# A nanobody against a fungal A/B barrel protein

A lone lysine stands out in this binding site, the only charged residue on a patch of helices and loops otherwise made of polar and hydrophobic ones. The target is a stress-response A/B barrel domain-containing protein from the leotiomyceta fungi, and the binder is a 115-residue nanobody. All structures and outcomes here are computed rather than measured, with the effect of each change inferred from how a predictive model rates the interface.

Target sequence: MAPITHIVLFKYRSTLPWSTLQDHFTSFRGLQSTCLHPSTGAPYILSLRMGQNNSWEPHSKGMTHGFVLEFASQEHLDYYLLEDPVHAAFSAKARPLIEDSVVVDIQDGVLVGAKPEKPGRRAGGKWPGG

Starting nanobody: QVQLQESGGGLVQAGGSLRLSCAASGSIGDFAVWTWYRQAPGKQREWVATMFPGDVKRYASSVEGRFTLSRDNAKNTVYLQMNSLKPEDTAVYYCNLRTVLGEYWGQGTQVTVSS

A model of the two together, with the target as the first chain:
Amino acid sequence: MAPITHIVLFKYRSTLPWSTLQDHFTSFRGLQSTCLHPSTGAPYILSLRMGQNNSWEPHSKGMTHGFVLEFASQEHLDYYLLEDPVHAAFSAKARPLIEDSVVVDIQDGVLVGAKPEKPGRRAGGKWPGG
Amino acid sequence: QVQLQESGGGLVQAGGSLRLSCAASGSIGDFAVWTWYRQAPGKQREWVATMFPGDVKRYASSVEGRFTLSRDNAKNTVYLQMNSLKPEDTAVYYCNLRTVLGEYWGQGTQVTVSS
């Protein structure tokens, strides 16, 4: 099965000090080494690409930066988003820097199909948030 | 550069306890993740326990309930308290530290549990 590609576009507030953004980008890059899967204790983000939006086209909708992550499965992406304590700490610190965002999740070659649902209760009702 | 120093290994009878320490020299930053792994002779390295930011702790099922992570931020040190030790726990225990800048390994400390 093809990996899940997690695509994130952020609009950062225009008034941020460059040093604040540099620290944030360093921490974002560091997720690839510090986010560990609970079953293995090992890194599970397959790849991470990031950069400033350099498009000259008038279609950016104000997004200043792009981030592309690869995960081996929907289960790994769900864990990253909902359970990973490194991602949680990172997101909390990042949130005040971000004015707007777009998130798109794809699998290469899957152009039609049912949309994954937000994970709900697991066996025994142990899913966080519920 | 970060250097890790493990200590606290040794020989102990089954049912006994040991406390492993892993101290980091240098700056480790805000998102440091500490992991203990172990490797018995002829086996693959096995995850044991991880200390995440915010004192979130995770354990392999084989050690949960018997091993406990803690840390001393002033000493930049993580501890693994190992209770109710079994001969199956015999291994070289490695401390691993992952930071936003890199991954670092200790040299390992031998734990031997005799029956």

Residues are numbered sequentially along each chain, not by an antibody convention. Each round alters the running best, which at first is the starting nanobody.

## Where the three CDR loops meet the target

Round 1 makes the CDR1 change Phe31→Pro, and owing to it the complex is predicted to weaken. The phenylalanine lies against the target's Ser27, Ala89 and Phe90, whereas proline only grazes Thr34. The binder's neighbouring Asp30 also loses its salt bridge to the target's Lys93. Proline probably lacks the reach to cover this patch, and its constrained backbone may reshape the loop.

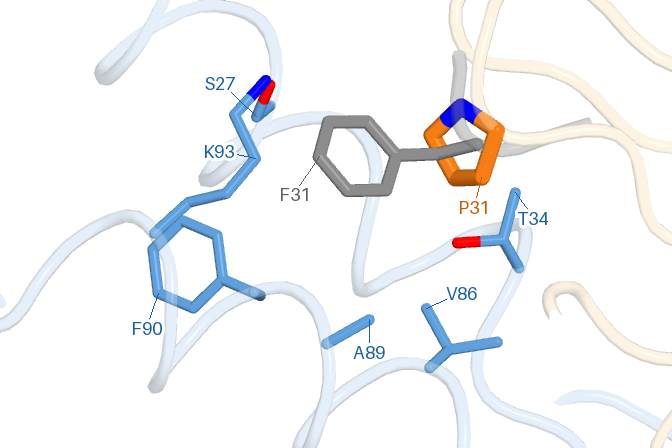
Phe31→Pro near the target's Ser27, Ala89, Phe90 and Lys93, with the old side chain gray, the new one orange and target residues blue. Each close-up shows one of several predicted models, with close polar atoms joined by dashes; some don't hold up in repeat predictions, and the text doesn't count them.

Round 2 tries Phe52→Tyr in CDR2. Relative to the running best, the predicted association hardly alters. Phenylalanine touches the target's Leu36, Pro85 and Val86; tyrosine keeps Pro85 and Val86 but lets go of Leu36. The added hydroxyl seems tolerated without offering anything, and phenylalanine stays.

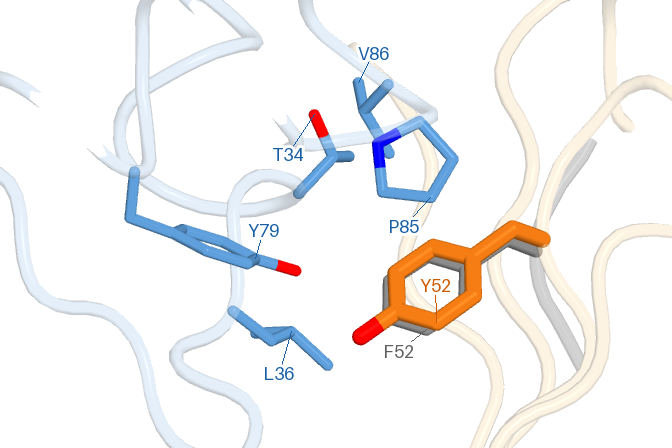
Phe52→Tyr beside the target's Leu36, Pro85 and Val86.

When it comes to Arg98→Ile, in CDR3 in round 3, predicted binding gets worse. Arginine hydrogen-bonds to the backbone of the target's Ser33 and rests against Ser33, Leu36 and Pro43. Isoleucine touches Ser33, Thr34 and Leu36, but its side chain cannot donate a hydrogen bond. The losses spread: the binder's Val33 leaves Leu36, and its framework residues Tyr37 and Trp47 lose, respectively, a hydrogen bond and a packing contact with the target's Gly41. Arginine may therefore help seat the surrounding interface.

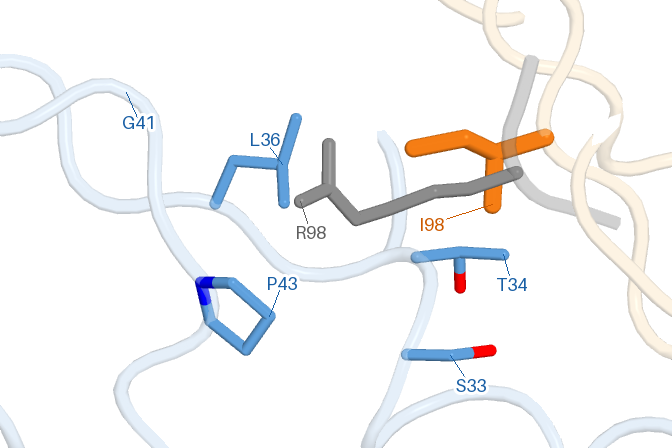
Arg98→Ile among the target's Ser33, Thr34, Leu36 and Pro43.

Owing to Pro53→Ile, the CDR2 change of round 4, the modelled complex weakens. Proline sits on the target's Val86, while isoleucine meets Ala89 instead. Both are nonpolar, so the difference may lie in proline's compact shape or its hold on the loop backbone.

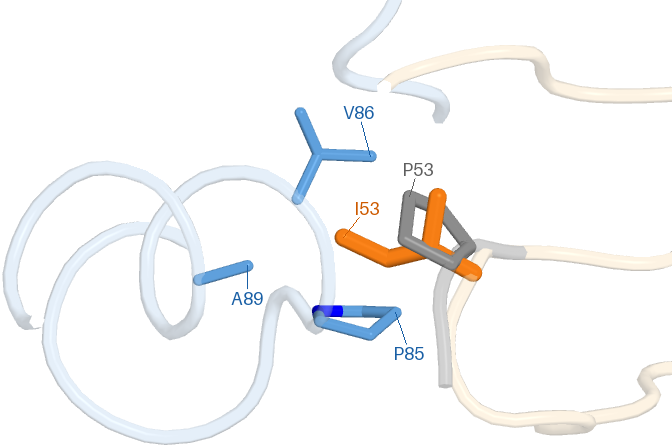
Pro53→Ile near the target's Pro85, Val86 and Ala89.

Round 5 brings Arg98→Ser, which, relative to the running best, greatly weakens the predicted association. The model cannot place this variant reliably, so there are no new contacts to read. Serine is polar but short, and isoleucine is nonpolar; together they suggest that reaching the target's Ser33 backbone while covering Leu36 takes both arginine's length and its hydrogen-bonding tip.

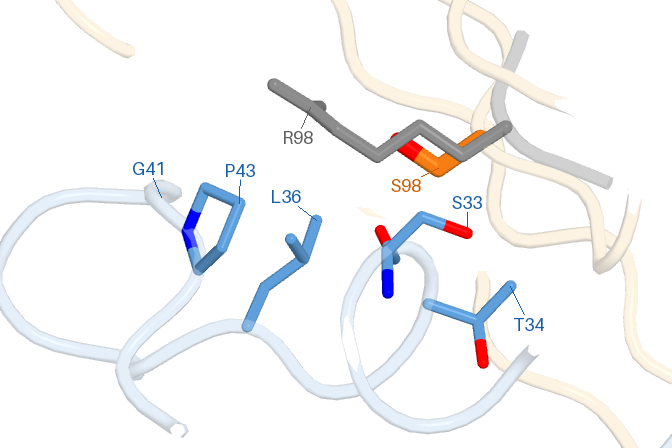
Arg98→Ser with the target's Ser33, Leu36 and Pro43.

Round 6 pairs Phe52→Met in CDR2 with Val100→Leu in CDR3, and here predicted binding gets far worse. No dependable arrangement of the two proteins emerges. Methionine replaces a rigid ring with a flexible chain, while leucine adds bulk where valine meets the target's Thr26, Ser27 and Gly30. Either change, or both, could be responsible, and neither is kept.

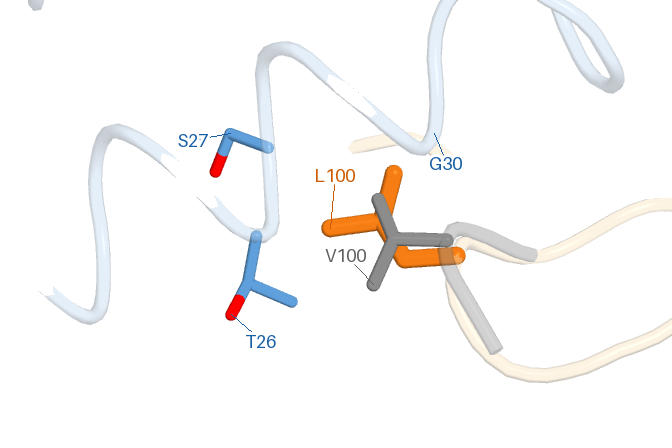
Val100→Leu beside the target's Thr26, Ser27 and Gly30.

## CDR1 against Thr34 and Leu36 of the target

Owing to Val33→Tyr in round 7, the complex is expected to weaken sharply. The binder's valine nestles against the target's Thr34 and Leu36, where a helix gives way to a loop. With tyrosine the docking becomes uncertain, plausibly because a large ring cannot fit a space suited to valine.

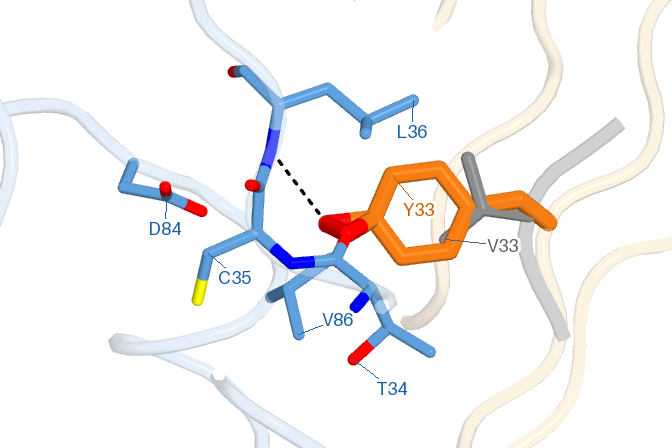
Val33→Tyr near the target's Thr34, Leu36 and Val86.

Relative to the running best, round 8's Val33→Gln also greatly weakens the predicted association, leaving no trustworthy binding geometry. Glutamine is slimmer than tyrosine but still longer than valine, and it would bring a polar amide toward the target's nonpolar Leu36.

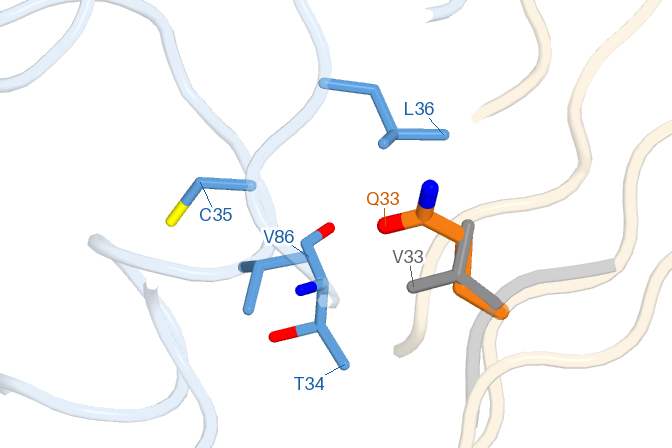
Val33→Gln, laid onto the earlier design's pose, with the target's Thr34 and Leu36.

As for Val33→Met in round 9, modelled binding again gets far worse, and the nanobody finds no settled position. Methionine is hydrophobic, so polarity alone cannot account for these results. Valine's short, branched shape seems to matter, and it remains in place.

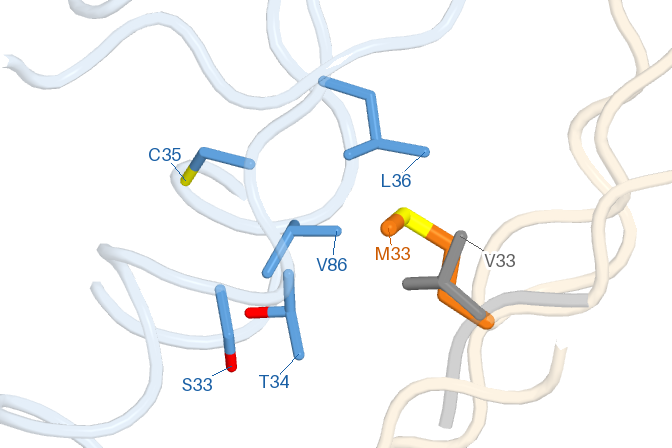
Val33→Met, laid onto the earlier design's pose, with the target's Ser33, Thr34 and Leu36.

## CDR2 and CDR1 around the target's Leu36 and Val86

Round 10 makes the CDR2 change Thr50→Ala, and owing to it the predicted complex strengthens. Threonine only brushes the target's Leu36, and alanine has no consistent contact with the target at all. The contacts do not explain the gain, though a smaller side chain might let its neighbours settle. The Ala50 design becomes the running best.

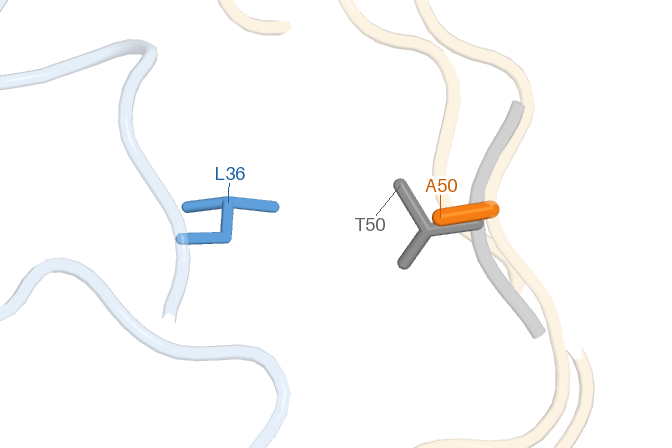
Thr50→Ala next to the target's Leu36.

Relative to this new running best, Phe52→Gln in round 11 greatly weakens the predicted association. The ring now rests on the target's Pro85 and Val86, and with glutamine the model reaches no reliable complex. In this sequence context, a flexible polar side chain apparently cannot stand in for that packing.

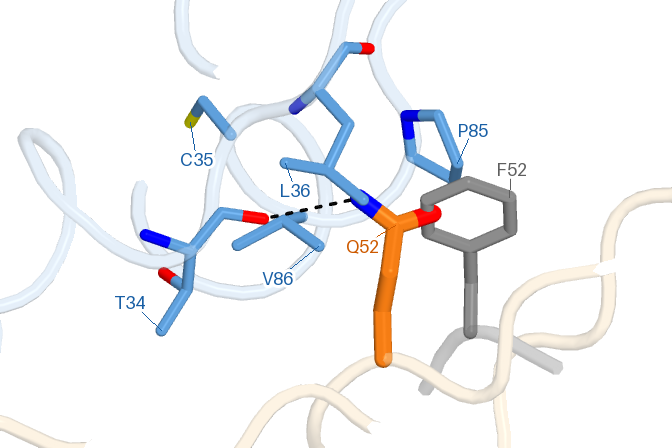
Phe52→Gln near the target's Leu36, Pro85 and Val86.

With Val33→Asn in round 12, computed binding gets far worse. The binder's valine, which in the running best touches only the target's Thr34, gives way to a residue of similar size, yet no convincing docking results. Taken with tyrosine, glutamine and methionine, this suggests that the position needs to be both compact and nonpolar.

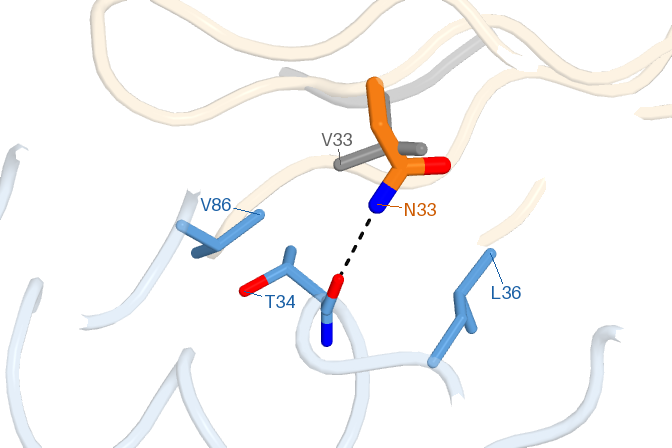
Val33→Asn with the target's Thr34, Leu36 and Val86.

After Phe31→Leu in round 13, the predicted complex holds about as well as before. Leucine keeps phenylalanine's contacts with the target's Ser27, Ala89 and Phe90, though not the one the ring now makes with Lys93. The binder's Pro53 meanwhile picks up Ala89. Set beside the proline result, this implies that hydrophobic reach matters more than aromaticity. With no clear gain, phenylalanine is retained.

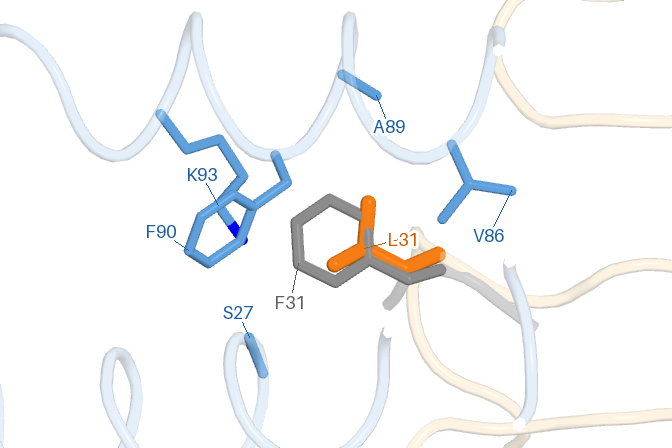
Phe31→Leu against the target's Ser27, Ala89, Phe90 and Lys93.

## The CDR3 and CDR2 flanks

Relative to the running best, Val100→Ser in round 14 strengthens the predicted association. Valine touches the target's Thr26, Ser27 and Gly30, while serine touches only Thr26. Elsewhere the binder's Pro53 gains Ala89, its Phe52 leaves Val86, and its Tyr37 loses the hydrogen bond to the Gly41 backbone. These contacts offer no clear reason for the improvement, although a small hydroxyl side chain may suit this polar stretch of helix. Ser100 is carried forward.

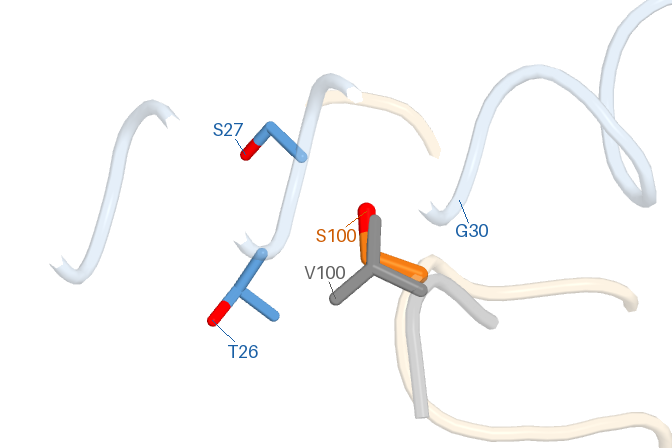
Val100→Ser beside the target's Thr26, Ser27 and Gly30.

Round 15 combines Phe52→Gln with Arg58→Asn, both in CDR2, and predicted binding gets better. Beforehand, Phe52 lies against the target's Leu36, Pro85 and Trp127, and Arg58 also leans on Trp127. Afterward, Gln52 touches only Pro85, and Asn58 meets the target's Pro38. The binder's Val33 regains Leu36, Trp47 regains Thr40, and Arg98 recovers its hydrogen bond to the Ser33 backbone, while Pro53 leaves Ala89.

Releasing Trp127, near the target's C terminus, may let the nanobody settle back onto the main site. The same glutamine fared very poorly in round 11, so its effect seems to depend on context: Asn58, Ser100 or both may make the difference. Neither of this round's changes can take the credit alone, and both are kept.

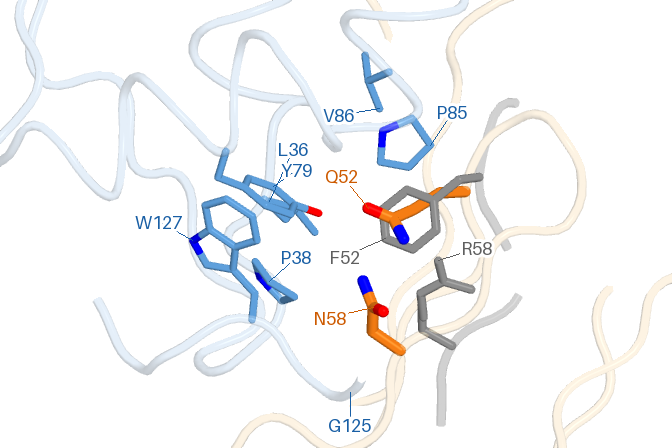
Phe52→Gln and Arg58→Asn with the target's Leu36, Pro38, Pro85 and Trp127.

## The assembled interface

The best design overall carries Thr50→Ala, Phe52→Gln, Arg58→Asn and Val100→Ser. It is predicted to bind far better than the starting nanobody, and its interface is modelled with confidence.

Final nanobody: QVQLQESGGGLVQAGGSLRLSCAASGSIGDFAVWTWYRQAPGKQREWVAAMQPGDVKNYASSVEGRFTLSRDNAKNTVYLQMNSLKPEDTAVYYCNLRTSLGEYWGQGTQVTVSS

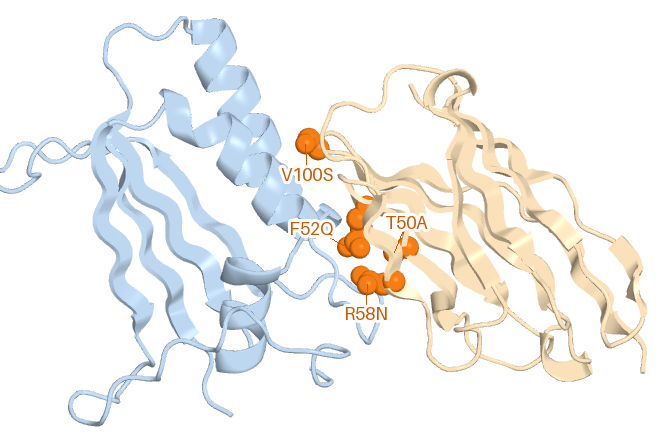
The whole final complex, with the target pale blue, the binder pale orange and the side chains that differ from the start as orange spheres.

The predictions favor a binder built around a long, hydrogen-bonding arginine at position 98, reaching the target's Ser33 backbone, and a compact, nonpolar valine at 33, against Thr34 and Leu36. They also favor a sizeable hydrophobic side chain at 31, phenylalanine or leucine, over the target's Ala89 and Phe90, and proline at 53 on Val86. The binder's Asp30 pairs with Lys93, its Trp47 covers Thr40 and Gly41, and its Val56 meets Pro85, though none of these three was varied.

Smaller side chains are preferred at binder positions 50 and 100, namely alanine and serine. Position 52 accepts phenylalanine or tyrosine, while glutamine is favored only in the company of Asn58 and Ser100. The changes to avoid, by these predictions, are proline at 31, longer or polar residues at 33, isoleucine at 53, and any replacement at 98 that gives up arginine's reach and hydrogen bond.